# Fitting a nanobody to a thermonuclease surface

A protein surface that mixes charged and hydrophobic groups poses a double problem: a binder must cover the nonpolar patches while providing partners for the polar groups it takes out of water. The target here, a thermonuclease family protein from Flavobacteriaceae, presents such a surface across helices, strands and loops. The binder is a nanobody (VHH). All structures and binding outcomes below are computed predictions, not experimental measurements.

Target sequence: MTKDSVTHKIRLASIDCPERKQPFSTKAKGFASEAIFGKEVRVKTQGKDRYGRYIGWVYYDEGKILNEELLKNGLAWHYRKYSKDQNLQKMEDTAREQKLGLWADKTPIPPWEWRY

Starting nanobody: EVQLVESGGGLVQPGGSLRLSCAASGVSLSDFSAGWFRQAPGKGREFVATHLKYDSGSRTNYADSVKGRFTISRDNAGNSVYLQMNSLRAEDTAVYYCLFQQLDGITFFDQYKYWGQGTQVTVSS

The two are predicted to dock like this:
């Protein structure tokens, strides 16, 4: 018998997702849950934040990256405070132009402003 | 301690039925997605069915090879998930494993995965 528990929380690099009670939180969690269910997930870390938490990228399905798929589907923001990656910004811009997920709202509140 | 106990496997003739059960202890099913996978001899583990659970949402999916024949169901009161297998074929012969998986958060990616020990299903004349 095999038990498998992920023991480290990984902050998803360069993006920020809706907070627990924020609109689209359930859809973002549902998307991620379906994407990784029963699959091997590879985490590539790029370091730690100032609180000692690992920052990283979640890979699945032979080259898919959860961080990017969330942006493409309008379920996360490109966190511009910590990332200048133009490809990530283009993914967010395309989702915004298509009014996907979060971007159906005219003025969505980003998670870093939502936090109480 | 989290434990998953599969049961309901056995030997059955083609066209027969079996009902697999997976009972969980040490964790509440209400917070977990559940599913069934199978592994035939000499092959990799393959997806069979899932009942995804995320906050107040849920979704059920099946592999094409079992659609219309297999049904996944959940009993939160009994802390169990089931796989009803009808119209069994020789190609359904495999060890069947249940999986409970919870994605606790996504900004701070955090998941829990628990696999059962497996139960043998053999479809033979």

Each chain is numbered sequentially, without an antibody numbering scheme. Residues belong to the binder unless identified as the target's. At the start, CDR2 lies against the target helix around K29 and E34, several side chains surround target F37, and CDR3 runs alongside target I10 to C17. Each candidate is made from, and compared with, the best design so far.

## 1. G57→V

G57, in CDR2, only grazes target T26. The candidate scores above the starting design, and valine is retained.

V57 is just as marginal a contact. Elsewhere, K113 gains a backbone hydrogen bond with target S5, while D104 loses one to target K29. Valine may restrict the flexibility of the loop, but the contacts offer no clear explanation.

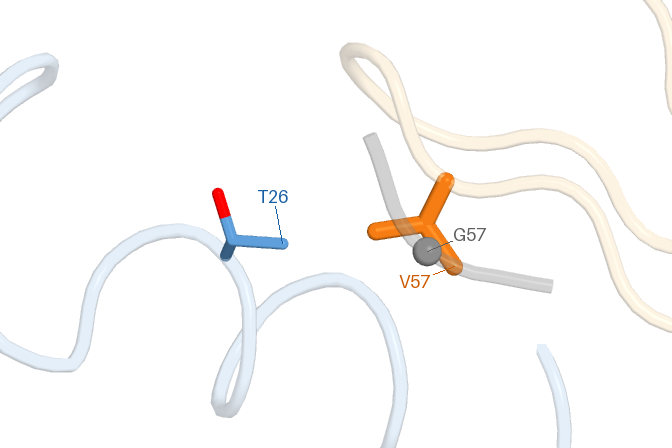
G57→V beside target T26, with the old side chain gray, the new one orange and target residues blue. Here and below, any dashes link polar atoms that lie close in one sampled model; the text counts only contacts that most of the models share.

## 2. T107→N/Y112→I/K113→A

In CDR3, T107 rests against target R11 and hydrogen-bonds to target D16 and the backbones of L12 and C17. Y112 contacts target V6, and K113 hydrogen-bonds to the backbones of target S5 and K39. The candidate outperforms the best design so far in silico, and all three substitutions are kept.

N107 preserves the hydrogen bonds and adds packing against target D16 and C17, suggesting that its amide fills this polar site more snugly. I112 makes only glancing contact, A113 pairs its backbone with target D4, and Q111 now reaches target I36. No single substitution can be credited.

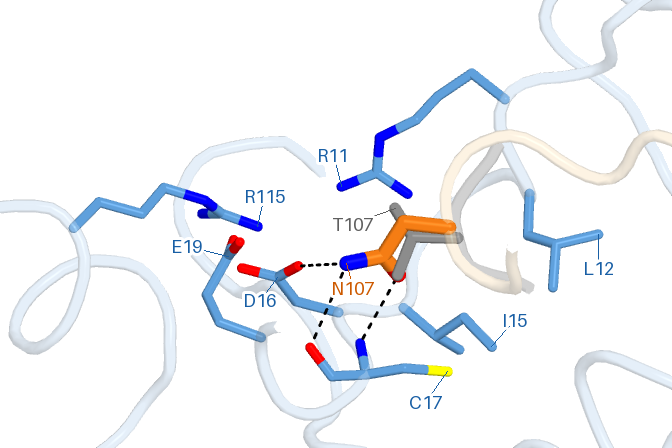
T107→N among target R11, L12, D16 and C17.

## 3. I106→V

I106, in CDR3, lies against target C17, A28 and K29. The candidate scores level with the best design so far, so isoleucine stays.

V106 contacts target C17, K29, A32 and L70. This largely nonpolar recess appears to accept either branched side chain.

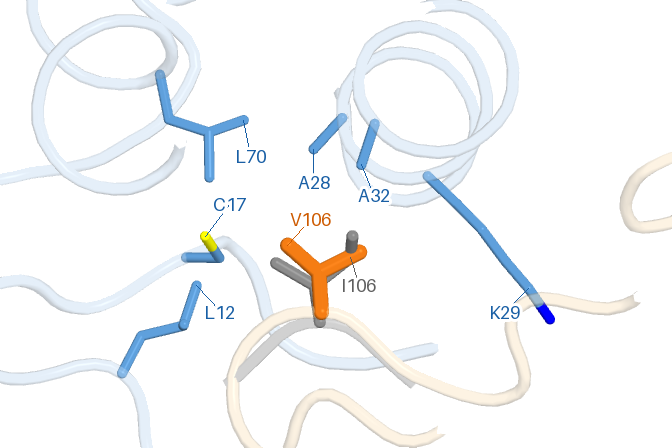
I106→V near target C17, A28, K29, A32 and L70.

## 4. V57→I/L99→G/I106→P

V57 skims target T26, L99 in CDR3 presses against target F37, and I106 occupies its recess. This candidate scores far below the best design so far and is set aside.

I57 and P106 reproduce the earlier contacts, but G99 scarcely reaches target F37. Q101 loses its hydrogen bond to target G38, and F109 loses contact with target L12. Glycine probably leaves a gap beside the aromatic ring, although proline could also strain the loop.

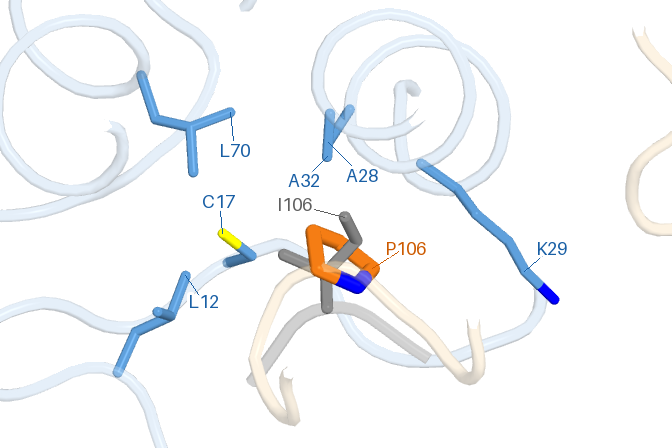
I106→P near target C17, A28 and K29.

## 5. L52→I/L103→I/N107→Y

L52 in CDR2 contacts target E34 and F37, L103 in CDR3 contacts target A32 and I36, and N107 holds its hydrogen bond network. The candidate underperforms in silico and is dropped.

Both isoleucines still meet the helix, but Y107 merely brushes target I10 and R11, and the network is gone. The backbone bond to target I10 passes from F109 to F108. The bulky ring may push CDR3 out of register.

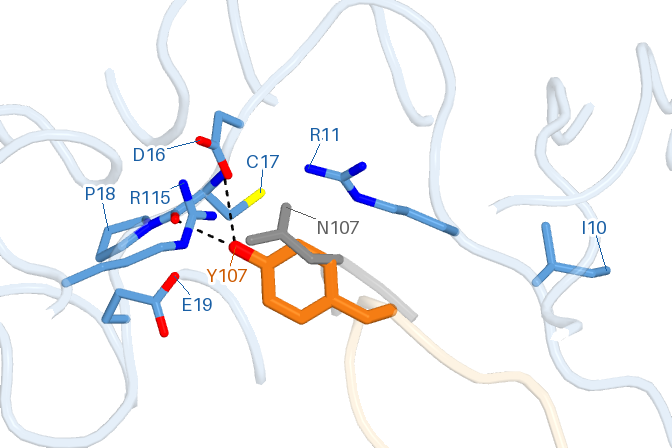
N107→Y near target I10, R11, D16 and C17.

## 6. D104→T/Q111→V

In CDR3, D104 has no persistent target contact, while Q111 lies against target I36. The candidate scores above the best design so far and replaces it.

T104 only grazes target K29, and V111 lightly touches target V6, T7 and I36. I106 exchanges target K29 for L70. Branched side chains might stiffen the loop, but these sparse contacts do not explain the gain.

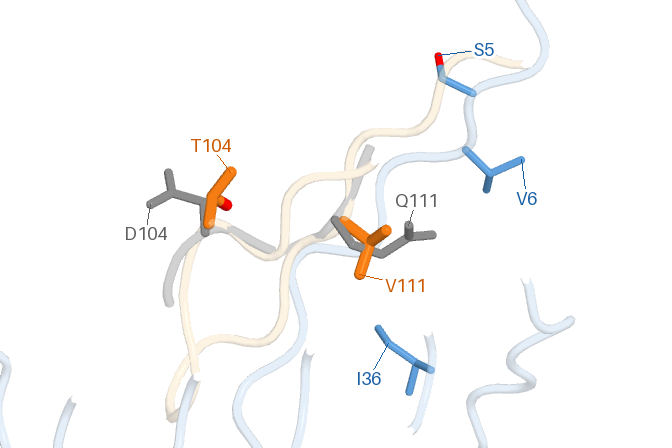
Q111→V and D104→T, shown with target S5, V6 and I36.

## 7. Y54→D/T104→E/V111→T

Y54, in CDR2, covers target T26, K29 and G30, whereas T104 and V111 make only light contacts. The candidate scores below the best design so far, which stands.

New hydrogen bonds form from E104 to target K29 and from T111 to target H8, yet D54 hardly reaches the helix. Losing the broad tyrosine face may outweigh these additions, since new hydrogen bonds largely replace ones made with water.

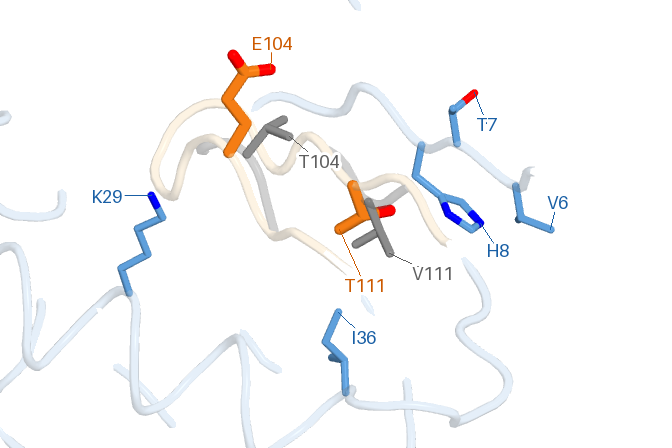
V111→T and T104→E with target V6, T7, H8, K29 and I36.

## 8. I106→V

I106 now contacts target C17 and L70. In this background, the candidate scores about the same as the best design so far, and isoleucine remains.

V106 meets target C17, K29 and A32. As in candidate 3, the extra carbon of isoleucine seems dispensable.

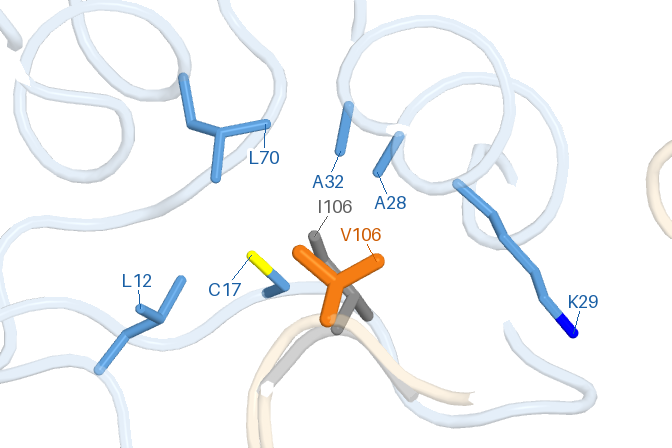
I106→V with target C17, K29, A32 and L70.

## 9. R59→Y/T104→S/F109→L

R59 in CDR2 forms a salt bridge with target E34, and T104 skims target K29. F109 in CDR3 pairs its backbone with target I10 and sits in a hydrophobic pocket lined by target L12, I36, V41, V58 and L66. The candidate scores on a par with the best design so far and is not adopted.

Y59 hydrogen-bonds to target E34, and S104 remains peripheral. L109 keeps the backbone bond and contacts target L12, V58 and L66, while V111 gains a backbone bond with target T7. Leucine apparently fills enough of the pocket, though gains and losses could be cancelling.

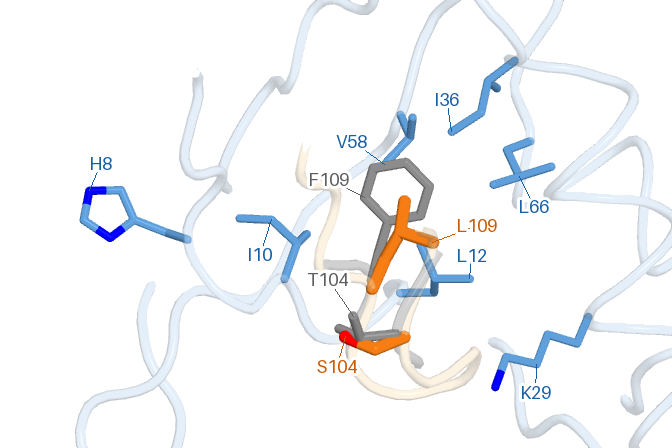
F109→L and T104→S with target I10, L12, K29, I36, V58 and L66.

## 10. L103→H/N107→K/F109→L

L103 rests on target A32 and S33, N107 hydrogen-bonds to target L12, D16 and C17, and F109 fills its pocket. The candidate underperforms by a wide margin in silico and is discarded.

H103 hydrogen-bonds to the helix backbone. K107 forms salt bridges with target D16 and E19, but loses the backbone bond to target L12 and approaches the like charge of target R115. L109 contacts target I36 and V58, losing L12 and L66. Since leucine was tolerated in candidate 9, its new companions are the likelier cause, perhaps through repulsion and a poorly seated loop.

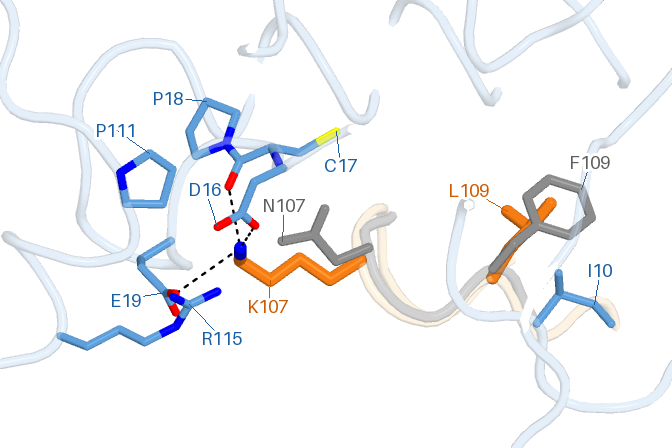
N107→K and F109→L with target I10, D16, C17, E19 and R115.

## 11. Y54→H/L103→W/N107→W

Y54 and L103 lie along the target helix, and N107 sits beside target D16 and C17. The candidate scores far below the best design so far and goes no further.

H54 keeps the tyrosine's contacts, and W103 reaches target K29, A32, I36 and L66. W107 gives up the asparagine's network for target E19, while I106 loses target L70 and F109 loses target L12. The large indole rings plausibly displace neighboring parts of CDR3.

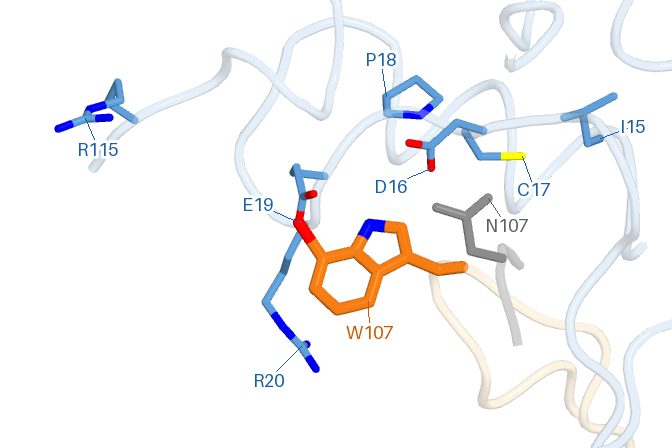
N107→W near target D16, C17 and E19.

## 12. T104→L/I106→V/F108→D

T104 brushes target K29, I106 contacts target C17 and L70, and F108 in CDR3 lies against target R11 and R53. In silico, the candidate outperforms the best design so far, and all three substitutions carry forward.

L104 remains peripheral, V106 contacts target C17, K29 and A32, and D108 forms a salt bridge with target R53. A carboxylate suits this arginine-rich patch, and I106→V alone made no appreciable difference. The salt bridge is therefore an attractive explanation, although L104 may contribute.

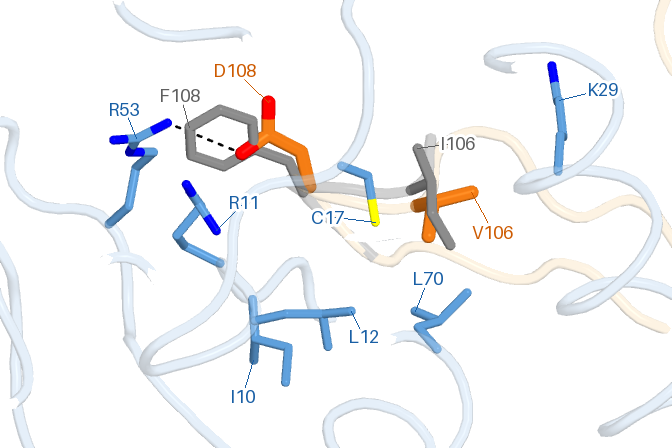
I106→V and F108→D with target R11, C17, K29, R53 and L70.

## 13. Y54→Q/N107→A/Y114→H

Y54 covers target T26, K29 and G30, N107 maintains its network, and Y114 in CDR3 contacts target K3. The candidate scores below the best design so far and is not kept.

Q54 contacts only target G30, and H114 has no lasting partner. A107 retains the backbone bond with target L12 but loses the hydrogen bonds to target D16 and C17. Each substitution removes interactions, which a new salt bridge from D108 to target R11 apparently cannot offset.

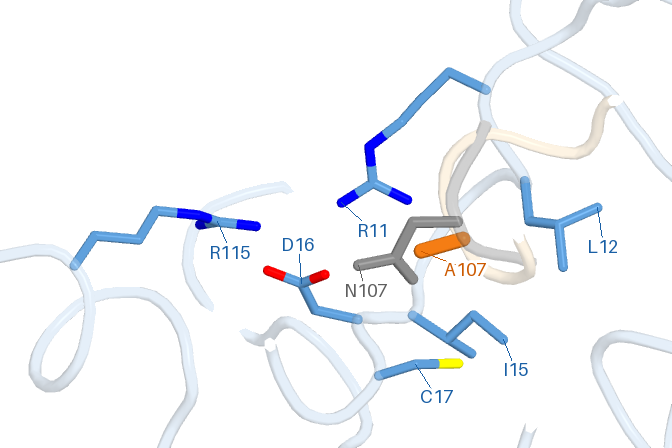
N107→A among target R11, L12, D16 and C17.

## 14. S33→L/F109→I

Binder S33, in CDR1, touches target F37, while F109 contacts target I10, L12, I36, V58 and L66. The candidate underperforms heavily in silico, leaving the best design so far unchanged.

I109 keeps its backbone bond but packs against only target L12 and L66. L33 meets target S33 and F37, while L52 loses target F37 and Y54 loses target K29. Isoleucine, branching nearer the backbone than leucine, may fit the pocket poorly, and L33 may crowd CDR2.

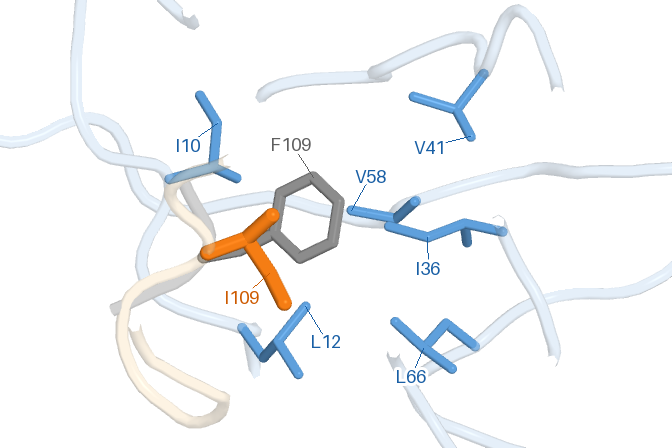
F109→I with target I10, L12, I36, V58 and L66.

## 15. D55→N

D55, in CDR2, hydrogen-bonds to target T26 and forms a salt bridge with target K29. The candidate scores essentially even with the best design so far, so aspartate stays.

N55 hydrogen-bonds to the same residues. A short polar side chain seems sufficient here, with or without charge.

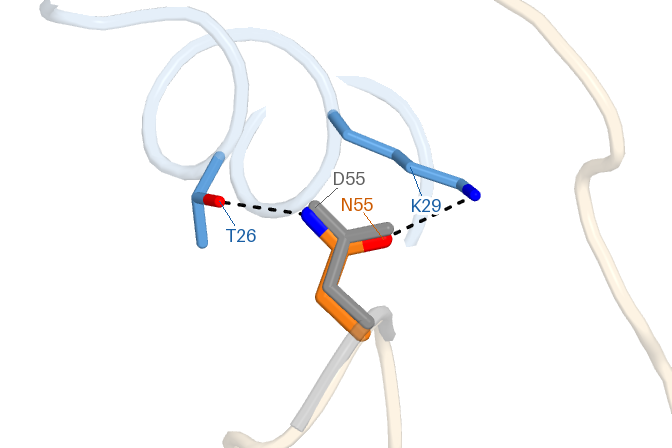
D55→N beside target T26 and K29.

## 16. G35→E/Y114→D

G35 in CDR1 makes faint contact with target F37, and Y114 rests against target K3. The candidate scores far below the best design so far and is abandoned.

The nanobody shifts on the target. E35 contacts target F37 and hydrogen-bonds to the backbone of target G38, while D114 skims target D4 and V6. Binder F37 and T50 both lose target F37. Glutamate may intrude on the space that the target's ring needs, though D114 could share responsibility.

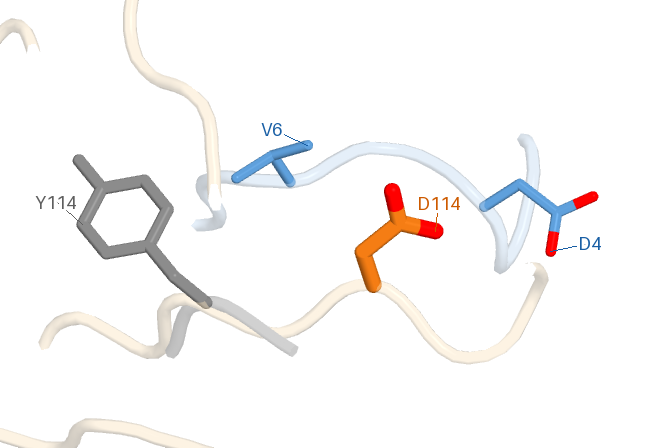
Y114→D near target D4 and V6, with the old binder superimposed on the new pose.

## 17. D55→E/N107→Y

D55 engages target T26 and K29, and N107 hydrogen-bonds to target L12, D16 and C17. The candidate underperforms in silico and is not retained.

E55 keeps the hydrogen bond to target T26 but loses the salt bridge. Y107 retains the backbone bond with target L12, contacts target C17, P18, A28 and L70, and hydrogen-bonds to the backbone of target L75. However, the hydrogen bonds to target D16 and C17 disappear, as does the salt bridge from D108 to target R53. The added packing seems insufficient compensation.

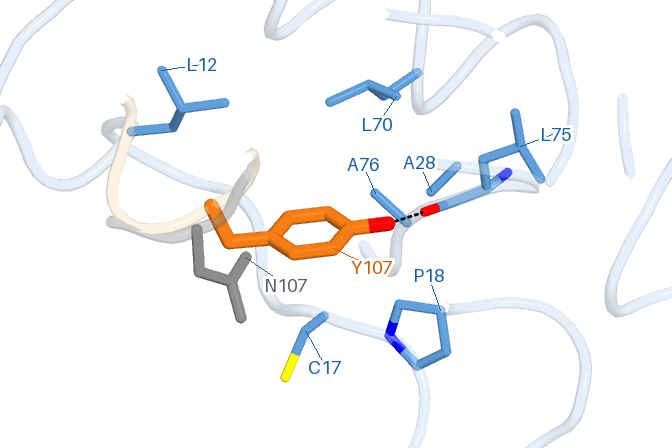
N107→Y with target L12, C17, P18, A28, L70 and L75.

## The resulting design

Candidate 12 is the best overall, scoring far above the start with a confidently predicted interface. It carries G57→V/D104→L/I106→V/T107→N/F108→D/Q111→V/Y112→I/K113→A.

Final nanobody: EVQLVESGGGLVQPGGSLRLSCAASGVSLSDFSAGWFRQAPGKGREFVATHLKYDSVSRTNYADSVKGRFTISRDNAGNSVYLQMNSLRAEDTAVYYCLFQQLLGVNDFDVIAYWGQGTQVTVSS

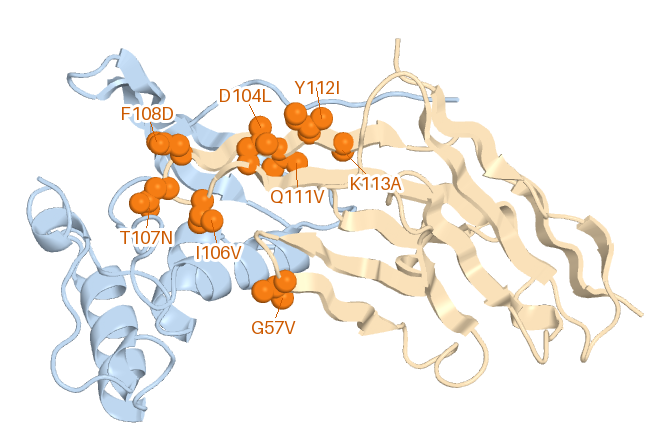
The final complex, with the target pale blue, the binder pale orange and side chains that differ from the start as orange spheres.

## What the predictions favor

The predictions favor a CDR3 that pairs its backbone with target I10 and L12 and matches each side chain to its surroundings. Position 106 accepts valine or isoleucine. Position 107 suits a compact polar residue, preferably asparagine, beside target D16 and C17. Aspartate at 108 complements target R53, and position 109 suits phenylalanine in the hydrophobic pocket, with leucine tolerated in one combination.

Around target F37, the favored arrangement keeps L52, L99 and Q101, with small residues at binder positions 33 and 35. Along the helix, it keeps Y54 and L103, aspartate or asparagine at 55, and a hydrogen bond donor at 59 for target E34. Valine is preferred to glycine at 57, for reasons the contacts leave open.

The substitutions to avoid are those that crowd or uncover target F37, underfill the pocket at 109, strip away the ring at 54, or put an aromatic residue, lysine or alanine at 107. These warnings come from combined substitutions, so individual blame is uncertain. Together they suggest that new contacts seldom improve predicted binding when they cost the interactions that seat the loops.